Biochemist: The target is coenzyme PQQ synthesis protein D from Rickettsiella: MIQENQFNLDAPIGLASGFRLQWEKSQARYVLLYPEGMITLNTTAAEILKLCDGYRSITTIISALHTQYKHGAILHLTEDTHHFLITALQKGWLTVF

The starting antibody Fv, numbered sequentially along each chain, is: VH: QVQLVQSGAEVKKPGSSVKVSCKASGGFFRRTVISWVRQAPGQGLEWMGWIRPGNDNTNYAQKFQGRVIITADESSNTAYMELNSLKSEDTAVYYCAKEEVKKKKDSNDYIPIGLTIWGQGTMVTVSS VL: DIVLTQTPLSLPVSLGDQASISCRSSQSLLDVLGYNNLHWYLQKPGQSPKLLIYKASNRASGVPDRFSGSGSGTDFTLKISRVEAEDLGVYFCSQRYPGQPYTFGAGTKLELK

The two are predicted to dock like this:
């Protein structure tokens, strides 16, 4: 909660410099690549990161996920997505624009 | 109308560097990407990288990682692409291009619509 | 990287013919919002590329309605209903899938027989 105040949450978010979302065919999953390594992603994290294209705010990303996933299909979708995005911003995987 | 105007043609020796400029006139760089795309003679298009001006957010194609540096000067509305350690295979026309977005009607969703505005291209010839 | 394979690489036509160009992607370009992240460009001789079709099927501003795009997922088609002299040049498909580097097909040269 307090850490949310470090970011303009109305601003679009996208991958930080040098980060790339990469499909790994052999594992049938996405990874997040950066110059020094990679981060293995679960399905939910990959779906959220695909929406972090530098044109969508947190609110727009959450709205897009609600459109894709019917209400009641994923409990706590808003809270979990918000938490993930704030955490990814804090880790420097994402940046605001 | 936004236009992208690039610096003039260059002839370079192998091992040297080139820095191509791309000035936007009639608009802003902010909130979209500027991409650099090259085309060797008689060949297809090859994406090199992009920058989001303002906070210098960059992403480079893996082939060019370590050789290309893309920068922007927001005060002059100019992006730059520098390619180091030139080889004859780097002989090409180098384009800058700007991505545009549309706002979807009755939605807060923004849709990237591709590279809509292209510079005129800069021929870089690398000869031994 | 996502690979785009265009066929044919060369397409000889007569003016007034219908032309059809295929682009196949190594992975699906359909995103979670239902957009197909494939674009088509035309590069006329001596010119910069120009956007024709975005998101598989939407014509860019000023593009005549004889151009149409279709397809979904991995298979996409650009059609020209009646080829005119101004349509000659090289057609490229390109992908803009979220979080991926841009890639282009090798191009299809539309030329007179």
């Amino acid at each position: 909660m307090i850490q949310e105040n470090q970011f303009n949450l109305d601003a679009p978010i996208g991958l930080a410099s040098g980060f790339r979302l990469q499909w790994e065919k052999s594992q049938a999953r996405y990874v997040l690549l950066y110059p020094e390594g990679m981060i293995t992603l679960n399905t939910t994290a990959a779906e959220i990161l695909k929406l972090c294209d530098g044109y969508r705010s947190i609110t727009t990303i959450i709205s897009a996920l609600h459109t894709q996933y019917k209400h009641g299909a994923i409990l706590h979708l808003t809270e979990d997505t918000h938490h993930f995005l704030i955490t990814a911003l804090q880790k420097g995987w994402l940046t605001v624009f | 109308q936004v236009q992208l105007v690039q610096s003039g043609a260059e002839v370079k020796k192998p091992g040297s560097s080139v820095k191509v400029s791309c000035k936007a006139s009639g608009g802003f760089f902010r909130r979209t990407v500027i991409s650099w795309v090259r085309q060797a003679p008689g060949q297809g298009l090859e994406w090199m990288g992009w920058i989001r001006p303002g906070n210098d957010n960059t992403n480079y194609a893996q082939k060019f990682q370590g050789r290309v540096i893309i920068t922007a000067d927001e005060s002059s509305n100019t992006a730059y692409m520098e390619l180091n350690s030139l080889k004859s295979e780097d002989t090409a026309v180098y384009y800058c291009a700007k991505e545009e977005v549309k706002k979807k009607k009755d939605s807060n969703d923004y849709i990237p619509i591709g590279l809509t505005i292209w510079g005129q291209g800069t021929m870089v010839t690398v000869s031994s | 990287d996502i690979v785009l394979t265009q066929t044919p690489l060369s397409l000889p036509v007569s003016l007034g013919d219908q032309a059809s160009i295929s682009c196949r992607s190594s992975q699906s370009l359909l995103d979670v919002l239902g957009y197909n992240n494939l674009h088509w460009y035309l590069q006329k001789p001596g010119q910069s590329p120009k956007l024709l079709i975005y998101k598989a099927s939407n014509r860019a501003s000023g593009v005549p309605d004889r151009f149409s795009g279709s397809g979904s997922g991995t298979d996409f088609t650009l059609k020209i209903s009646r080829v005119e002299a101004e349509d000659l040049g090289v057609y490229f498909c390109s992908q803009r899938y979220p979080g991926q580097p841009y890639t282009f097909g090798a191009g299809t040269k539309l030329e007179l027989k």

Structural biologist: Every structure and change in binding here comes from a model's prediction, not from measurement.

Biochemist: In the first round, is the antibody a worse binder after heavy-chain D109→Y?

Structural biologist: Yes, it is predicted to bind worse. D109, in CDR-H3, forms a salt bridge with target R56, which neutral tyrosine cannot replace. The variant has no reliable pose, so blaming the lost charge is an inference. The starting design remains the baseline.

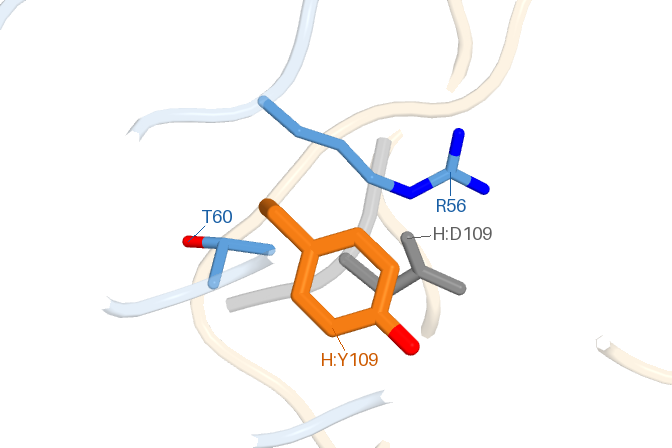
Heavy-chain D109→Y overlaid on the earlier pose near target R56 and T60, with the old side chain gray, the new orange and target residues blue. The close-ups each come from a single predicted structure, whose polar contacts are dashed; the text counts only contacts that most of the models share.

Biochemist: How does heavy-chain Y110→L affect recognition?

Structural biologist: Predicted recognition improves, making this the baseline. The CDR-H3 tyrosine only grazes target Y55 and R56, and leucine brushes those and D53. Heavy-chain T32 now rests against target Y55, so the smaller side chain may help neighbouring loops settle.

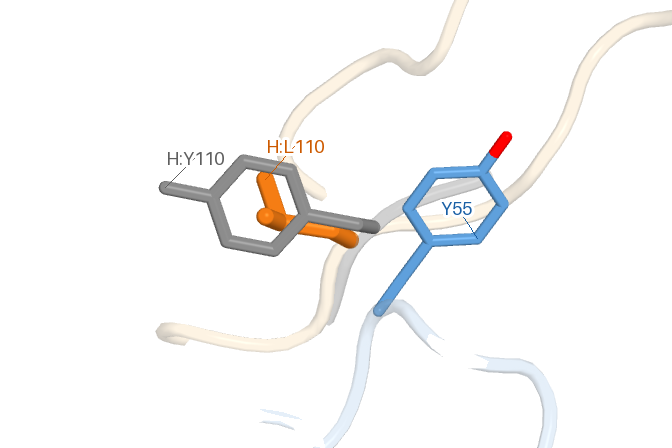
Heavy-chain Y110→L beside target Y55.

Biochemist: Is complex formation favoured or disfavoured by light-chain V32→I?

Structural biologist: Favoured, in the model, and we keep it. This CDR-L1 valine lies against target E47 and L51, with a backbone hydrogen bond to Y69. Isoleucine retains these and reaches target L65. Its extra carbon probably fills the hydrophobic patch better, although heavy-chain N55 loses a hydrogen bond to target V96's backbone.

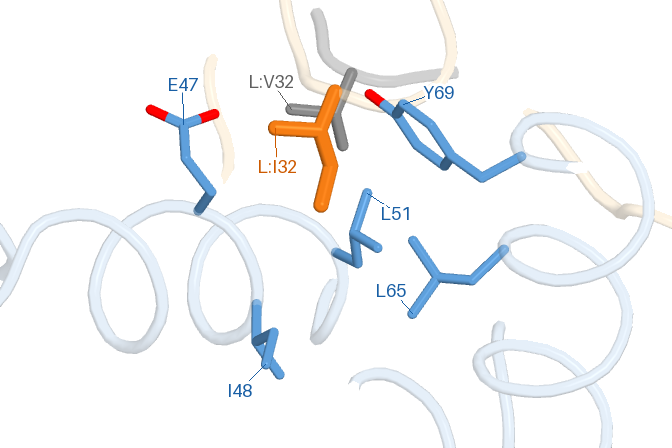
Light-chain V32→I among target E47, I48, L51, L65 and Y69.

Biochemist: Quick check on light-chain G99→F: gain, loss or wash?

Structural biologist: A large predicted loss. G99, in CDR-L3, hydrogen-bonds backbone to backbone with target L21. The model cannot place the variant confidently; perhaps that close approach leaves no room for a ring, or the loop needs glycine's flexibility.

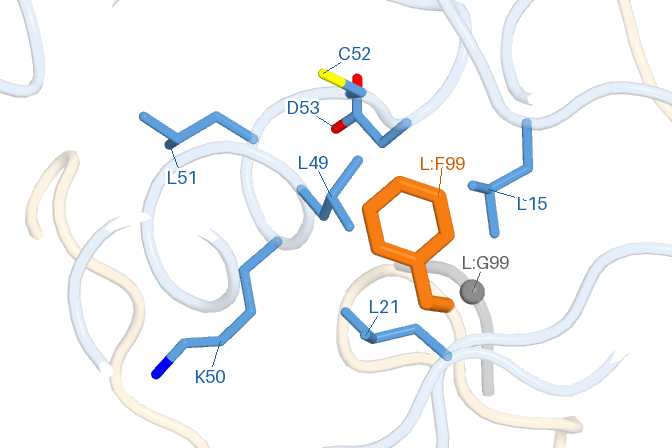
Light-chain G99→F near target L21 and L49 through D53.

Biochemist: True or false: light-chain P98→E would cost some binding.

Structural biologist: True, the predicted cost is large. This CDR-L3 proline nestles against target K50 and D53. Glutamate instead forms a salt bridge with target R56 in a shifted pose, where heavy-chain T32 and R52 lose contact with target Y55 and G54, respectively. Repulsion from target D53 may contribute, and the new ion pair apparently cannot compensate.

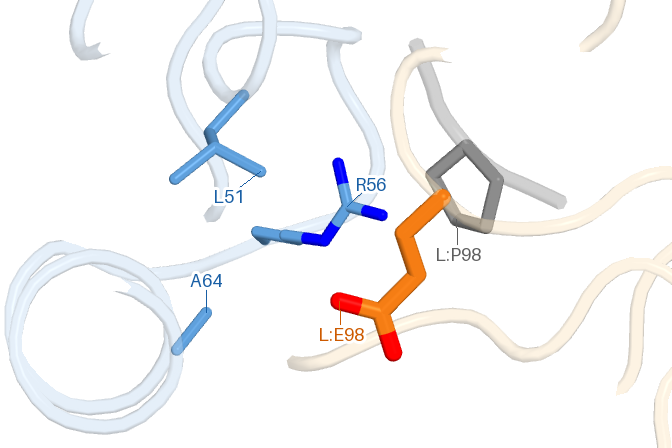
Light-chain P98→E near target L51, R56 and A64, with the old binder overlaid on the new pose.

Biochemist: Does heavy-chain D109→L make a worse binder than the baseline?

Structural biologist: Yes, far worse by prediction, with no trustworthy pose. Like tyrosine, leucine cannot form a salt bridge with target R56, which suggests that the negative charge matters here.

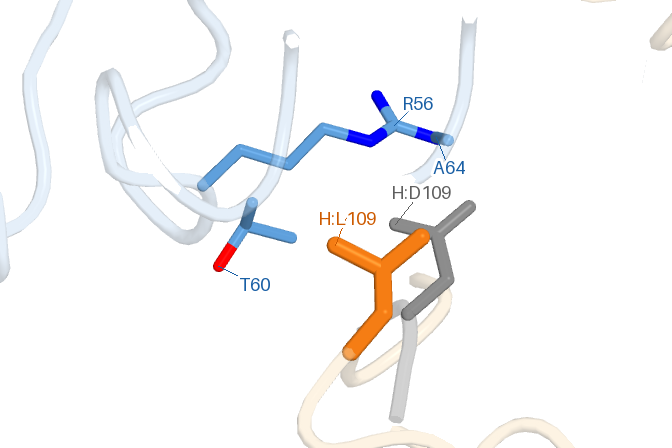
Heavy-chain D109→L overlaid on the earlier pose near target R56, T60 and A64.

Biochemist: Help me understand the effect on recognition of heavy-chain R52→N/light-chain P101→N.

Structural biologist: Predicted recognition suffers greatly. R52, in CDR-H2, hydrogen-bonds to the backbone of target D53 and G54 and lies against G54, Y55 and F97. P101, in CDR-L3, only skims target R20. Losing arginine's reach seems the likelier cause, but the pose is uncertain and this round cannot separate the mutations.

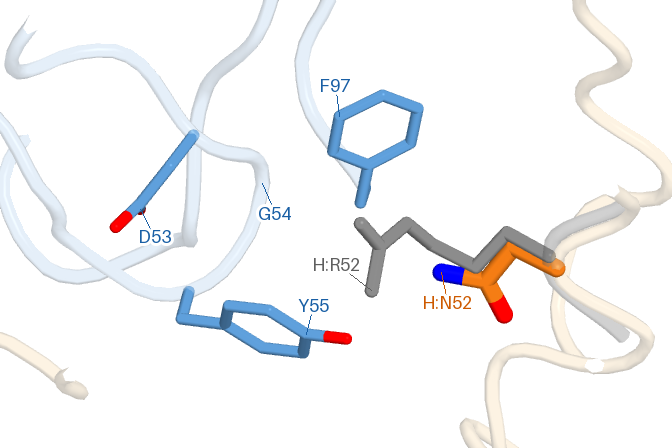
Heavy-chain R52→N overlaid on the earlier pose near target D53, G54, Y55 and F97.

Biochemist: Does heavy-chain P112→N favour or disfavour the complex?

Structural biologist: The model strongly disfavours it. This CDR-H3 proline sits against target Y55. Polar asparagine may suit that ring poorly or alter the loop's shape, though no dependable pose emerges to tell us.

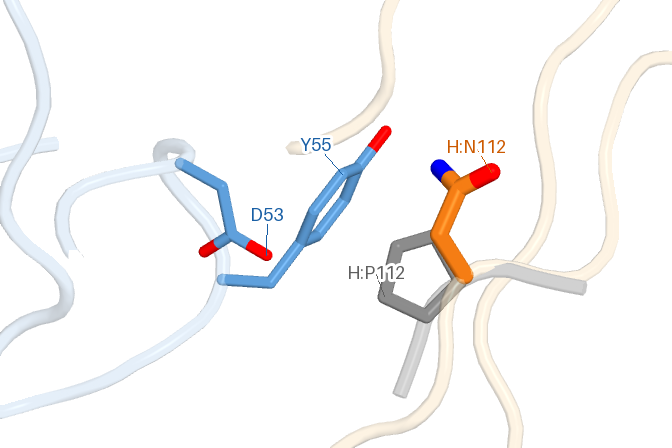
Heavy-chain P112→N near target D53 and Y55.

Biochemist: Light-chain L33→F: gain, loss or wash?

Structural biologist: A predicted wash, so leucine stays. In CDR-L1, it contacts target L51, A64 and L65. Phenylalanine trades L65 for R56 and T60 as the pose shifts. Heavy-chain N108 and D109 gain contacts while heavy-chain T32, V33 and R52 lose some, and these changes may cancel.

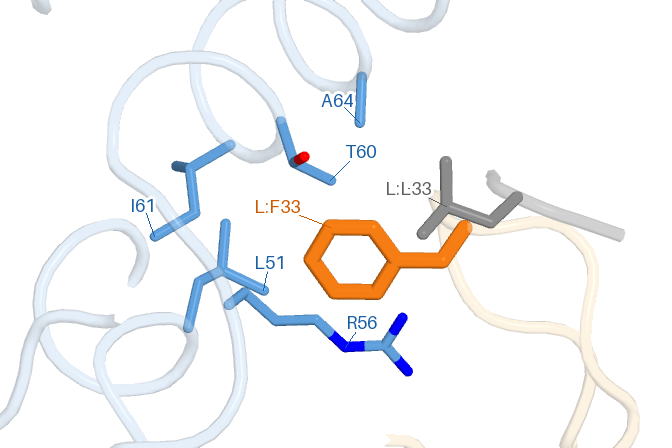
Light-chain L33→F near target L51, R56, T60, I61 and A64, with the old binder overlaid on the new pose.

Biochemist: True or false: light-chain Y35→Q would sacrifice binding.

Structural biologist: False; predicted binding is about the same, and the baseline stands. This CDR-L1 tyrosine hardly meets target R56, and glutamine makes no lasting contact, so the position probably contributes little.

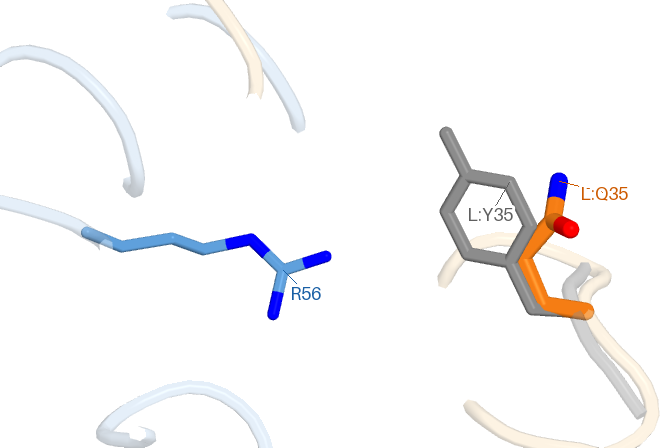
Light-chain Y35→Q near target R56.

Biochemist: Is the antibody a worse binder after light-chain I32→S?

Structural biologist: Yes, it is expected to bind worse. Serine hydrogen-bonds to target E47 and Q68 but gives up isoleucine's contacts with L51, L65 and Y69. Light-chain L33 also loses target L65. New hydrogen bonds, including some from CDR-H2, seem insufficient to replace that hydrophobic packing.

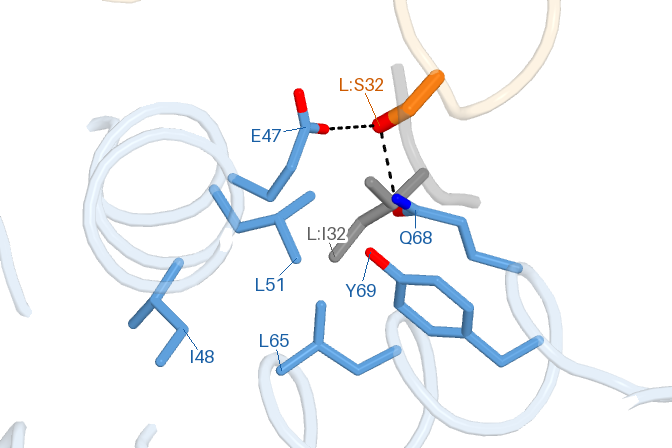
Light-chain I32→S among target E47, L51, L65, Q68 and Y69.

Biochemist: What does heavy-chain P112→V do to recognition?

Structural biologist: Predicted recognition falls sharply, and the model finds no convincing pose. Valine is nonpolar, like the proline against target Y55, so hydrophobicity alone appears insufficient. Shape or backbone preference may matter too.

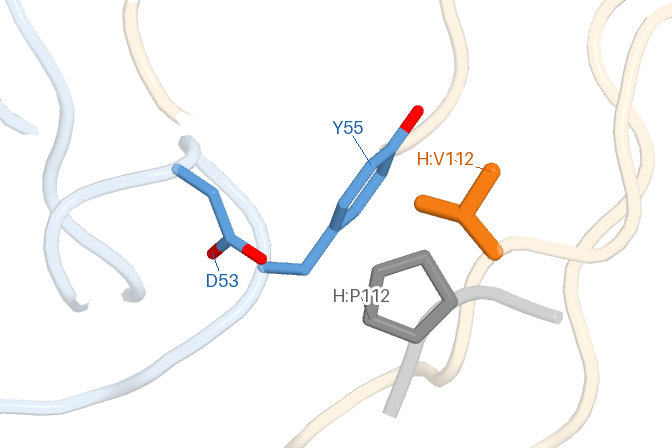
Heavy-chain P112→V near target D53 and Y55.

Biochemist: Is complex formation helped or hindered by light-chain I32→A?

Structural biologist: Greatly hindered, the model predicts. Alanine loses isoleucine's contacts and merely brushes target Q68, while heavy-chain D109 loses its salt bridge with target R56. Alanine offers neither isoleucine's bulk nor serine's hydroxyl, which may explain the larger drop.

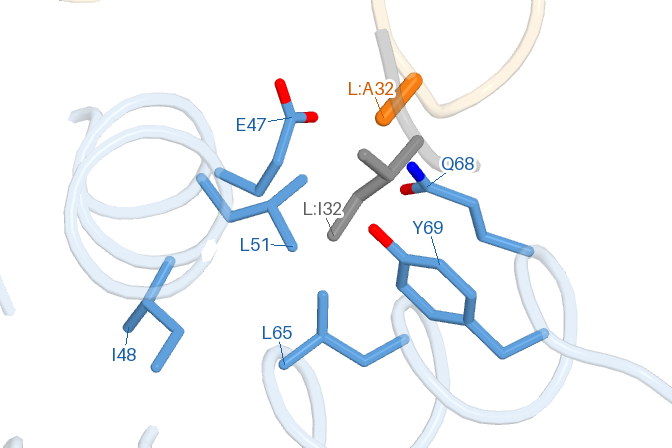
Light-chain I32→A among target E47, L51, L65, Q68 and Y69.

Biochemist: And heavy-chain R52→V: gain, loss or wash?

Structural biologist: A large predicted loss, without a credible pose. Valine's short side chain cannot reproduce arginine's hydrogen bonds to the backbone of target D53 and G54. This isolates the position, supporting the suspicion that losing arginine also hurt the earlier double mutant.

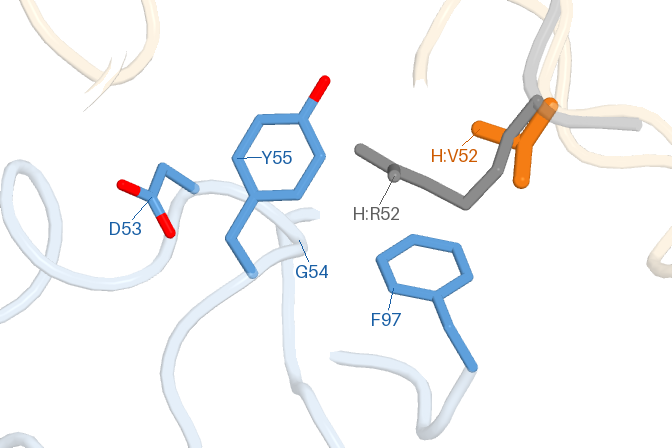
Heavy-chain R52→V overlaid on the earlier pose near target D53, G54, Y55 and F97.

Biochemist: True or false: heavy-chain P112→L/light-chain P98→S would cost binding.

Structural biologist: False; predicted binding improves greatly, giving a new baseline. Leucine preserves proline's contact with target Y55, perhaps fitting better than asparagine or valine. Serine stays against target K50 and D53 and adds a hydrogen bond to C52's backbone, without glutamate's charge. Light-chain D31 gains contact with target L51, while heavy-chain R52 loses its bond to target D53. Neither mutation appears alone, so the credit belongs to the pair.

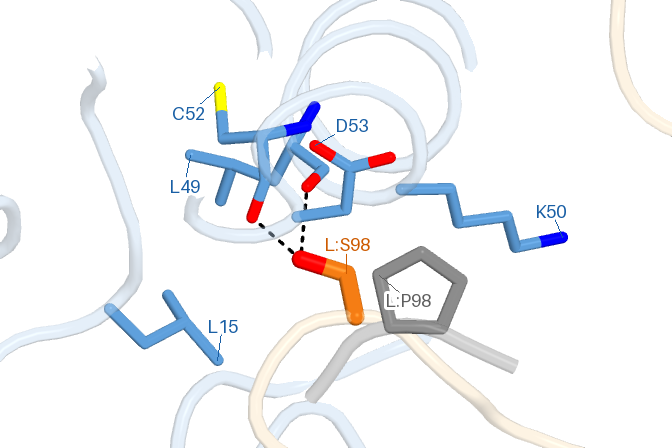
Light-chain P98→S among target L15, L49, K50, C52 and D53.

Biochemist: Which design comes out best overall?

Structural biologist: The one with heavy-chain Y110→L/P112→L and light-chain V32→I/P98→S. It is predicted to bind far better than the start, with a confidently modelled interface: VH: QVQLVQSGAEVKKPGSSVKVSCKASGGFFRRTVISWVRQAPGQGLEWMGWIRPGNDNTNYAQKFQGRVIITADESSNTAYMELNSLKSEDTAVYYCAKEEVKKKKDSNDLILIGLTIWGQGTMVTVSS VL: DIVLTQTPLSLPVSLGDQASISCRSSQSLLDILGYNNLHWYLQKPGQSPKLLIYKASNRASGVPDRFSGSGSGTDFTLKISRVEAEDLGVYFCSQRYSGQPYTFGAGTKLELK

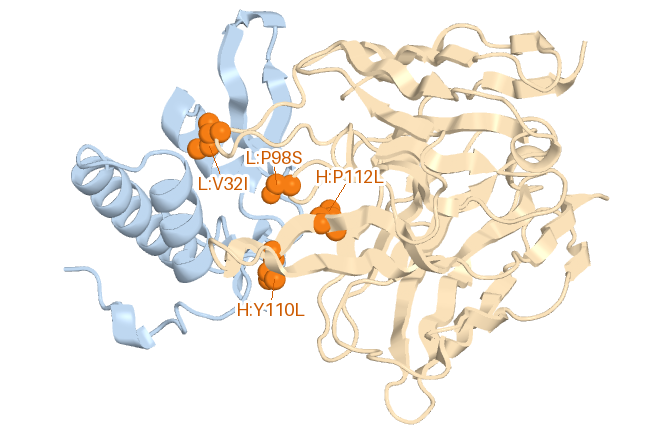
The final complex, with the target pale blue, the binder pale orange and side chains that differ from the start as orange spheres.

Biochemist: So what does this target want from a binder?

Structural biologist: The predictions favour surrounding target Y55 with heavy-chain T32, V33, E99, V101, L110 and L112, combining nonpolar packing with hydrogen bonds. They favour a long arginine at heavy-chain 52, reaching target G54 and F97, and an acidic residue at heavy-chain 109 for target R56.

The target's L51 and L65 patch suits sizeable hydrophobic side chains: isoleucine at light-chain 32, with leucine beside it at 33. Near target K50 through D53, the model favours glycine at light-chain 99 and a small, neutral serine at 98, at least alongside heavy-chain L112.

The predictions argue against shortening heavy-chain R52 or light-chain I32, removing the charge at heavy-chain 109, and placing asparagine or valine at heavy-chain 112, glutamate at light-chain 98 or a bulky ring at light-chain 99.